Side-chain changes in a minibinder for a short-chain dehydrogenase

The target, a short-chain dehydrogenase from leotiomyceta: MSVSIETTKVPTAPNTSQPVLMGQKARMPEFSLAGKVVLVSGAARGLGLTQAEALLEAGAKVYALDRLEEPAAEFAEIQQRAKELGTELHYRRIDVRDTELLNSVIEDIANTEGRMDGLVAAAGIQQETTALEYSAKDANTMFEVNVTGVFMTAQAVAKQMIRFGNGGSIALIASMSGTIANKGLICPAYNASKAAVIQLGRNLAMEWGQYNIRVNTISPGYIVTAMVEKLFVDFPERRDQWPKENMLGRLSRPEEYRGAAVFLLSDASSFMTGSDLRMDGGHAAW

The starting binder, 91 residues long: SDEEEARELLRALGFDADEVTEEEVEEFEEELVDILASEEDKERAREIFADLRDFAADFRRNGRSTFRRRGGSVDDDREFLERLIKSLIII

Folding the sequences together gives this model.
């Protein structure tokens, strides 16, 4: 059997007998991730897991990647919720510094699913140390995870998006610290690493636009978990001063970044690429 | 005493030293250590938290502690932990 090959410059639209208008079958269908396969690195707990949950609620099938042997206790509850929502949450243990295993794990996921649609690269580490006392070893570890690991994860995902020809969207978690120096929190290598991620996102967007792959960064401000928040009761500097450094007069919580993940990975942001979505309560704008 | 030092460190981490469970200490340890870049800091933190987990587990099981703290100066360990806690914010 022979197959006729045609050159197509513009994709043919699917059947248009089902209008996609407000008030029809779905409100704002451009935010839906139904039928999409997405990966979230750094997703065993914390911000990454919170973003993974939002993507599941938007209809995506999610693969959570993390170096931890076991995810947080709440992972199993989210996994059960995914089934109730008609999708799935999977866990794969991987350190983003292990490039060979990273490529093989991501390829196996794409082989299993027959597609690759999105990535939230949220793996990261931190260290507070003065610039004069910082060791090259610690700085290089920071760059290995926060820059190279993020880059290699995005690369592995993009290879599969190109291989299956479906395009997609990649969101890299940077930080307001990639744009400003943090008063009162001394983390020079972290700040440099997050600036690198912001610029990496622009370059990847430039190179991969030809494959219908969008690449954007999210730059959070100060994020506190419920556990960390109660510790701040006893730290007057952080309790009283850090909120004042934000125009909104408060610190953020992981849940406030859920919508950004859905927006950036969905068609709702179809013309956004090479951009940094800064969500820092106004910290870097004044 | 070793018991008093463990209580001091637990209180510095925001725990109720009389009510804390081994699981609560382990969960906090995992959140903190997971984000640390420095292997030296991770190893030191794990050593301190091993003491705190042992304290929490022993307190619950026995009602009377056979606990021994293996770490160094409680003041140095408290200052170390307080520095690390700052790292939990910008993830």
């Amino acid at each position: 059997m022979s197959v006729s090959i045609e050159t197509t410059k513009v994709p043919t639209a699917p059947n248009t007998s089902q209008p996609v208008l407000m008030g029809q079958k779905a409100r704002m269908p451009e935010f839906s991730l139904a039928g999409k396969v997405v990966l979230v690195s750094g997703a065993a707990r914390g911000l990454g897991l919170t973003q993974a949950e939002a993507l599941l609620e938007a209809g995506a099938k999610v693969y959570a990647l993390d170096r931890l042997e076991e995810p947080a206790a709440e992972f199993a509850e989210i996994q059960q919720r995914a089934k109730e929502l008609g999708t799935e949450l999977h866990y794969r243990r991987i350190d983003v510094r292990d490039t060979e295993l990273l490529n093989s794990v991501i390829e196996d996921i794409a082989n299993t699913e027959g597609r690759m649609d999105g990535l939230v690269a949220a793996a990261g580490i931190q260290q507070e140390t003065t610039a004069l006392e910082y060791s090259a070893k610690d700085a290089n570890t920071m760059f290995e995870v926060n820059v190279t690991g993020v880059f290699m994860t995005a690369q592995a995902v993009a290879k599969q998006m190109i291989r299956f020809g479906n395009g997609g969207s990649i969101a890299l978690i940077a930080s307001m610290s990639g744009t400003i120096a943090n008063k009162g929190l001394i983390c020079p290598a972290y700040n440099a690493s997050k600036a690198a991620v912001i610029q990496l996102g622009r370059n990847l967007a430039m190179e991969w636009g030809q494959y219908n792959i969008r690449v954007n960064t999210i730059s959070p401000g100060y994020i506190v978990t419920a556990m960390v928040e109660k510790l701040f009761v006893d730290f007057p500097e952080r309790r009283d001063q850090w909120p004042k450094e934000n125009m909104l007069g408060r610190l953020s919580r992981p849940e406030e970044y859920r919508g950004a993940a859905v927006f950036l990975l969905s068609d709702a942001s179809s013309f956004m690429t090479g951009s940094d979505l800064r969500m820092d309560g106004g910290h870097a704008a004044w | 005493s070793d018991e008093e030092e463990a209580r001091e460190l637990l209180r510095a981490l925001g725990f109720d030293a009389d009510e804390v469970t081994e699981e609560e200490v382990e969960e906090f340890e995992e959140e903190l250590v997971d984000i640390l870049a420095s292997e030296e800091d991770k190893e030191r933190a794990r050593e301190i938290f091993a003491d705190l987990r042992d304290f929490a587990a022993d307190f619950r099981r026995n009602g009377r502690s056979t606990f021994r703290r293996r770490g160094g100066s409680v003041d140095d360990d408290r200052e170390f932990l307080e520095r690390l806690i700052k790292s939990l914010i910008i993830i």

Nothing here was measured: every structure and every effect on binding is a prediction.

The binder engaged the site mainly through its second and fourth helices and the loops following them. The second helix lay by the target's Arg45, Arg67 and Met227, and the binder's Ile35 and Ala37 made backbone hydrogen bonds with the target's Gln126. The fourth helix and tail met a largely hydrophobic surface including the target's Leu185, Tyr222, Leu231, Phe232, Phe235 and Trp242. This design was the first baseline.

The first candidate, K42L with I90L, was a poorer predicted binder. The binder's Lys42 had sat near the like-charged Arg67 of the target, and Ile90 against Leu185, Tyr190 and Tyr222. Removing a repulsion might have been expected to help, but the pair could not be placed reliably, leaving the cause unclear.

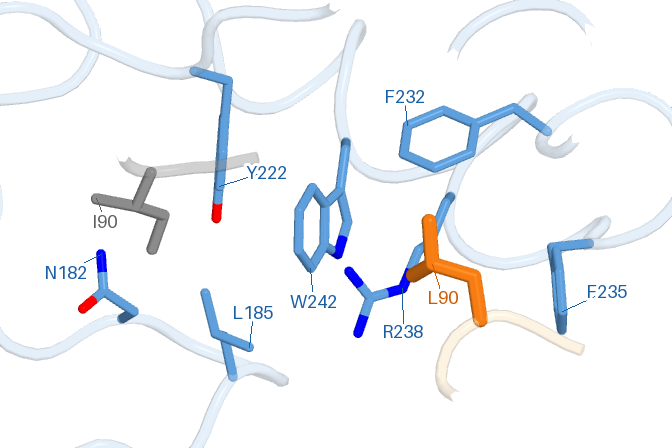
I90L laid onto the earlier design's pose near the target's Leu185 and Tyr222, with the old side chain gray, the new one orange and target residues blue. Each close-up shows one of several predicted models, with close polar atoms joined by dashes; a bond that most other predictions lack is treated as absent in the text.

L36K with K86G was predicted to weaken binding. The binder's Leu36 had only grazed the target, whereas Lys86 lay along the target's Glu128, Leu185 and Arg238. No dependable complex emerged, though glycine would remove that side chain and might loosen the fourth helix.

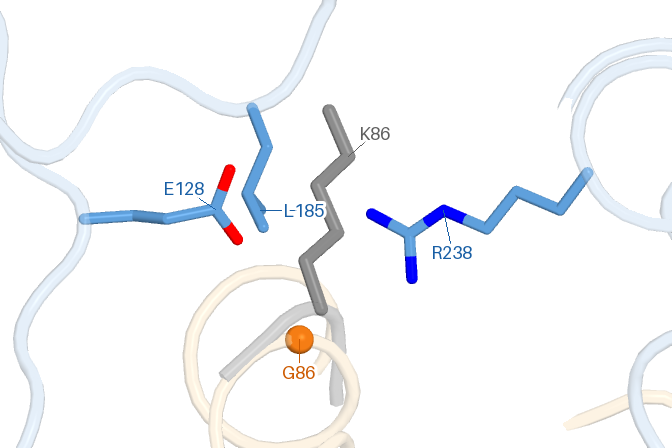
K86G with the target's Glu128, Leu185 and Arg238.

I35V with I90N gave a better predicted binder and became the baseline. Val35 kept the backbone bond to the target's Gln126. In the tail, Asn90 still rested against the target's Leu185 and Tyr222, but added hydrogen bonds to Ser175, Ser177 and Asn182, and backbone bonds to Gln126 and Tyr190. An amide probably suited this partly polar pocket better than a hydrocarbon, although neither change was tested alone.

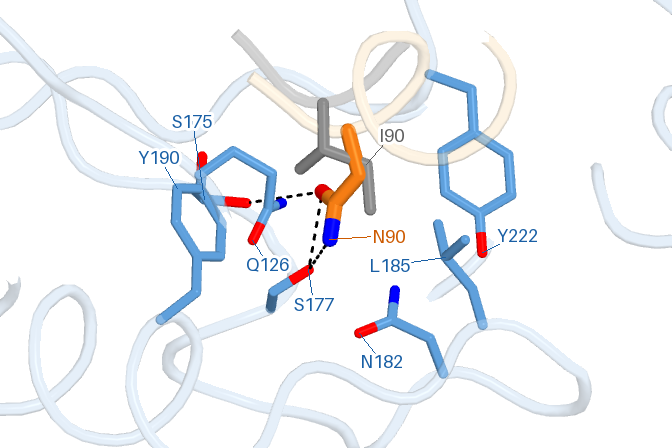
I90N among the target's Ser175, Ser177, Asn182, Tyr190 and Tyr222.

Combining E31D and S87N was predicted to weaken binding. The binder's Glu31 had leaned on the target's Arg45, while Ser87 lightly brushed Gln126, Glu128 and Leu185. The shorter acid may have fallen short, or asparagine may have been crowded, but the model was too uncertain to say.

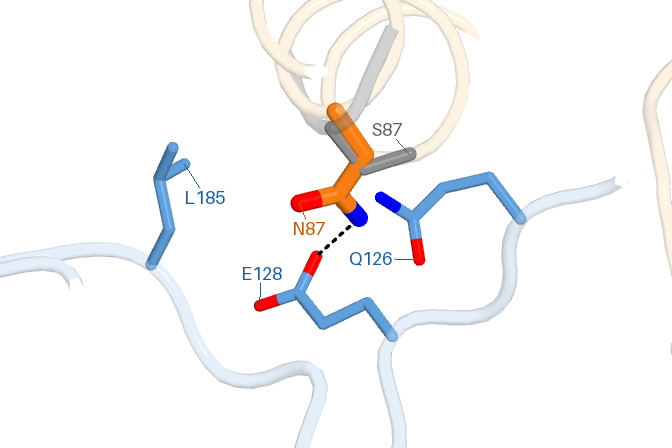
S87N beside the target's Gln126, Glu128 and Leu185.

S87R with I89A made a much poorer predicted binder, with no trustworthy placement. The binder's Ile89 had nestled among the target's Tyr222, Val228 and Trp242, its backbone bonded to Ile223. Alanine would leave that hydrophobic space underfilled, while arginine brought bulk and charge to a position that had held a small serine.

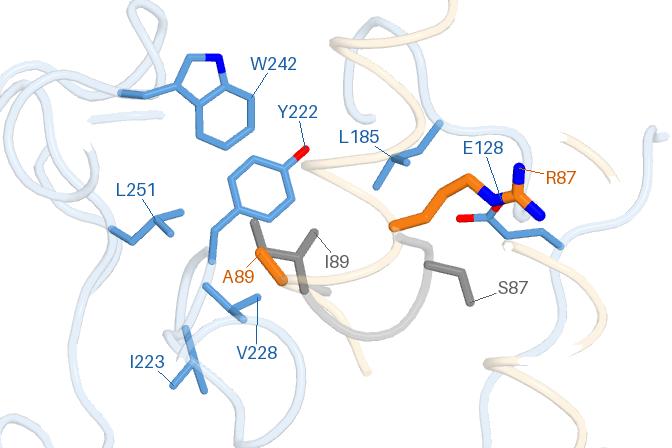
I89A and S87R with the target's Glu128, Tyr222, Val228 and Trp242.

The candidate carrying D34L and K86I was a poorer predicted binder. Leu34 lay against the target's Arg45, Arg67 and Leu68 and kept a backbone bond to Arg67, but gave up aspartate's salt bridge to it. Ile86 retained the target's Trp242 while losing lysine's contact with Leu185 and hydrogen bond to the Gly184 backbone. The lost polar interactions plausibly outweighed any hydrophobic gain.

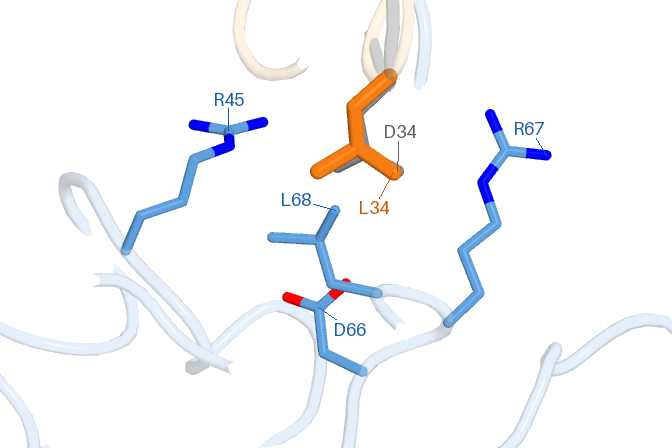
D34L near the target's Arg45, Asp66, Arg67 and Leu68.

Together, A37Y, E82Y and R83F were predicted to weaken binding greatly. The binder's Ala37 had fitted against the target's Ile125, Glu82 had formed a salt bridge with Arg238, and Arg83 had bonded to the Glu128 backbone. The complex was not modelled convincingly, but the rings would remove both side-chain bonds and might crowd the loop around Ile125.

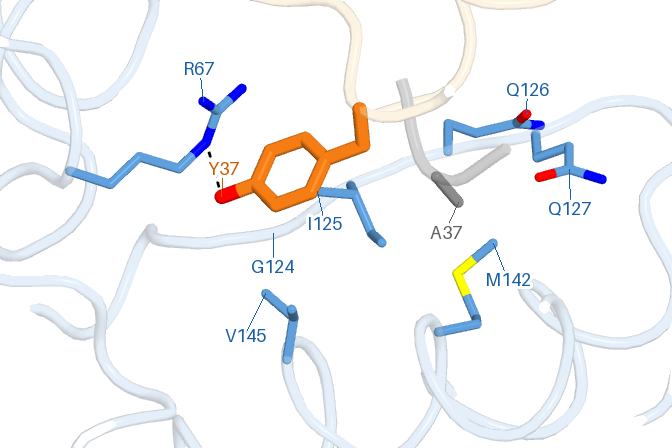
A37Y beside the target's Ile125, Gln126 and Gln127.

E30K with E39W produced a much poorer predicted binder that found no reliable position. The binder's Glu30 had no consistent partner, and Glu39 only skimmed the target's Asp138, so the contacts did not explain the loss.

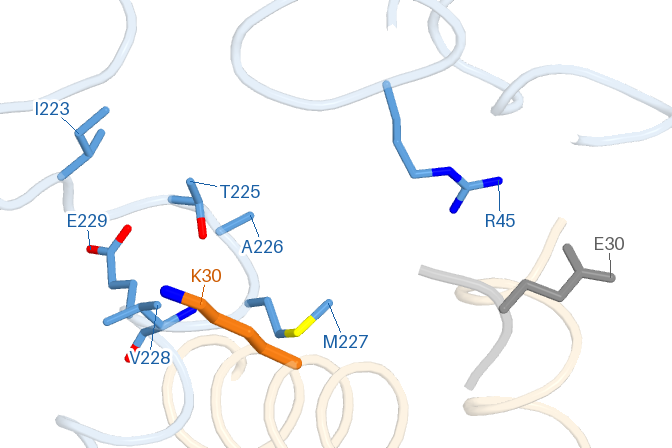
E30K laid onto the earlier design's pose near the target's Arg45, Thr225 and Met227.

E27M with F28Y left predicted binding about the same, and the baseline stayed. Met27 lost a faint contact with the target's Ala73. Tyr28 kept phenylalanine's contact with the target's Met227, though not Lys230, suggesting that either ring could serve.

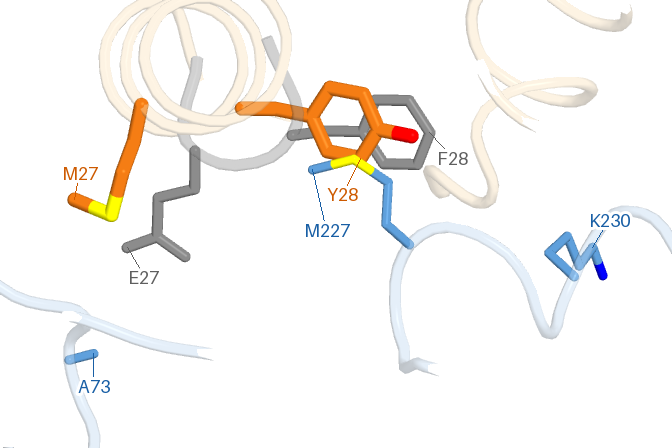
F28Y and E27M with the target's Ala73, Met227 and Lys230.

D77T, I85L and S87A together made a much better predicted binder, which became the baseline. Position 77 stayed clear of the target. Where Ile85 had met the target's Met227 and Leu231, Leu85 reached Leu231, Phe232, Phe235, Arg238 and Trp242. Ala87 settled against the target's Gln126 and bonded to it through the backbone, and the binder's Ala12 and Arg78 picked up the target's Asp234. A better-seated fourth helix seemed the likely explanation, with no single change isolated.

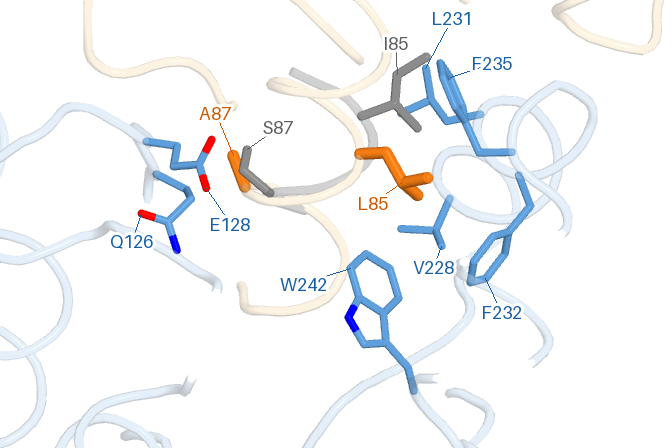
I85L and S87A with the target's Gln126, Leu231, Phe232, Phe235 and Trp242.

E30F with I89W was predicted to weaken binding sharply, and no credible complex formed. The binder's Glu30 had just grazed the target's Leu68, but Ile89 was enclosed by Tyr222, Phe232 and Trp242, a space probably too tight for tryptophan.

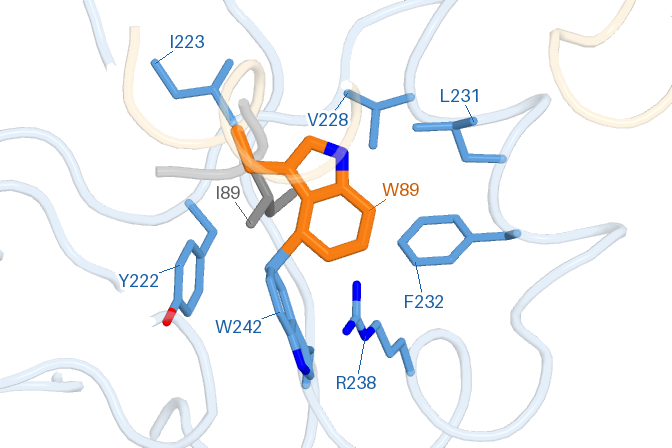
I89W among the target's Tyr222, Phe232 and Trp242.

E30V with I89Y was a much poorer predicted binder too. Val30 remained marginal. Tyr89 kept the backbone bond to the target's Ile223 and the contact with Trp242, and reached new partners, including a hydrogen bond to Arg238. However, it left Tyr222 and Phe232, and the binder's Ala12 and Phe15 lost their contacts. The larger ring may have unseated the binder, though position 30 could not be excused.

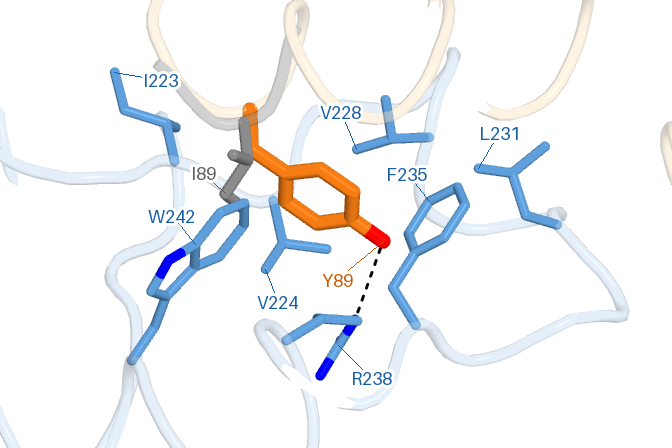
I89Y with the target's Ile223, Phe235, Arg238 and Trp242.

F59R with L81F was predicted to strengthen binding and was carried forward as the baseline. Position 59, in the third helix, had no lasting target contact either way. Phe81 kept leucine's contact with the target's Phe235 and gave up Leu231, which the binder's Leu84 took over. Pairing aromatic rings may have helped, but an indirect effect of Arg59 was also possible.

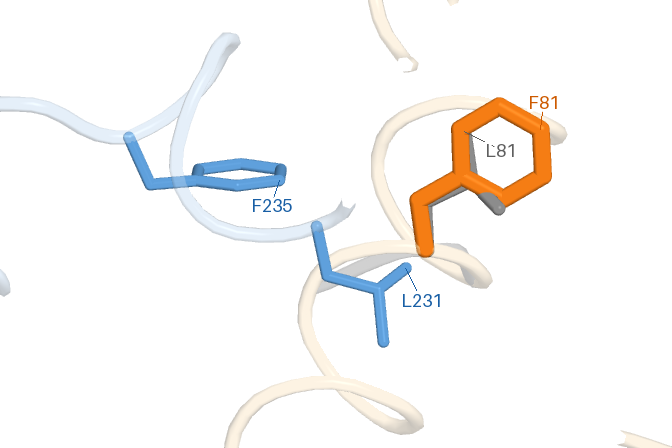
L81F beside the target's Leu231 and Phe235.

L85I, K86I and I91F yielded a poorer predicted binder. Ile85 touched the same target residues as leucine, and Phe91 added Gly124 but lost the backbone bond to Tyr190. Ile86 gave up lysine's salt bridge to the target's Glu128 and its contact with Trp242. The binder's Arg83 took up a bridge to Glu128, apparently without making up the difference.

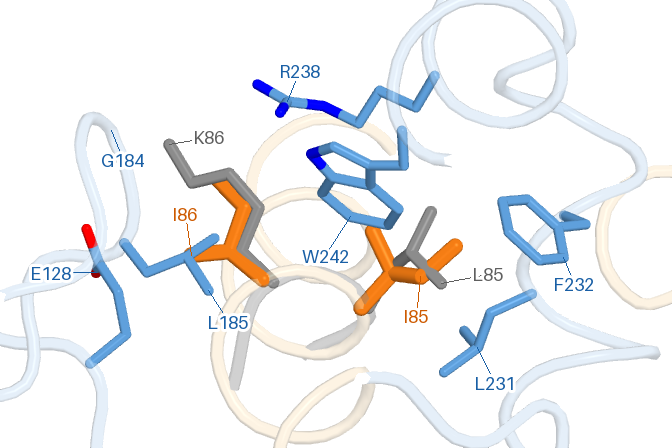
L85I and K86I with the target's Glu128, Leu185, Phe232 and Trp242.

F28S with R83N was predicted to weaken binding substantially. Ser28 hardly reached the target's Met227 and Lys230, which the ring had covered, and Asn83 lost arginine's bond to the Glu128 backbone. The binder's Phe15, Leu32 and Leu84 also came away, suggesting a wider loosening.

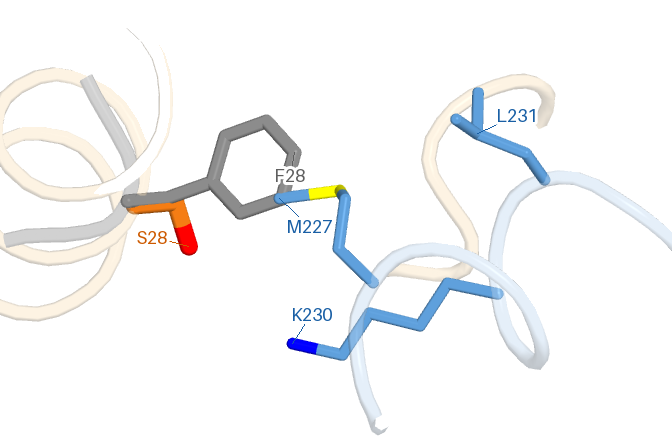
F28S near the target's Met227, Lys230 and Leu231.

F28P, D34S and R83Q made a poorer predicted binder. Pro28 held the target's Lys230 but not Met227, Ser34 lost the Arg67 salt bridge, and Gln83 lost the bond to Glu128. New polar contacts from the binder's Glu30 and Glu31, to the target's Arg45 and Thr225 respectively, evidently did not compensate.

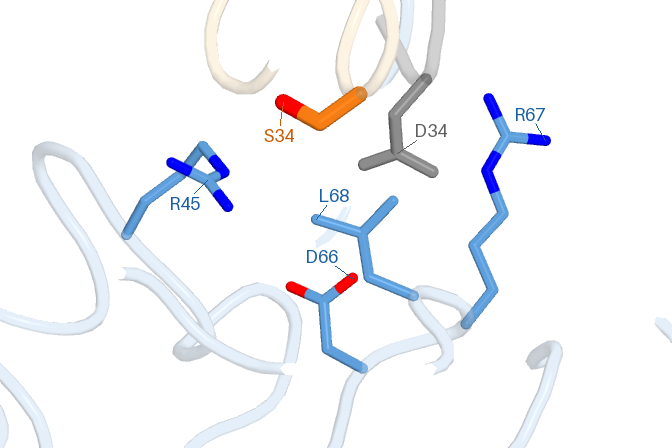
D34S near the target's Arg45, Arg67 and Leu68.

The best design, a much better predicted binder than the start with a confidently modelled interface, carried I35V, F59R, D77T, L81F, I85L, S87A and I90N: SDEEEARELLRALGFDADEVTEEEVEEFEEELVDVLASEEDKERAREIFADLRDFAADRRRNGRSTFRRRGGSVDDTREFFERLLKALINI

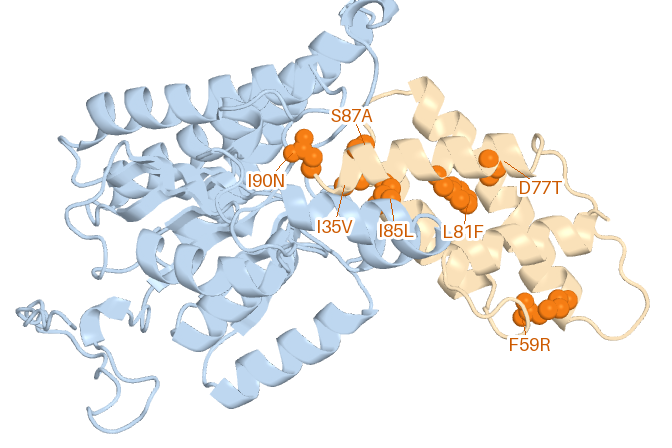
The whole final complex, with the target pale blue, the binder pale orange and the side chains that differ from the start as orange spheres.

Changes always came in groups, so preferences at single positions remain inferences. The predictions favored a fourth helix presenting Phe81, Leu85 and Ile89 to the target's hydrophobic surface around Leu231, Phe232, Phe235 and Trp242, with a small residue at 87 and Asn90 in the polar pocket by Ser177 and Asn182. They also favored an aromatic ring at binder position 28 over the target's Met227, backbone bonds from Val35 and Ala37 to Gln126, Asp34 facing Arg67, and long basic side chains at 83 and 86 near Glu128. They argued against shrinking or enlarging Ile89, adding bulk at 37 or 87, and trading away those charged residues. Every candidate that replaced Glu30 was also a much poorer predicted binder, for reasons its contacts did not reveal.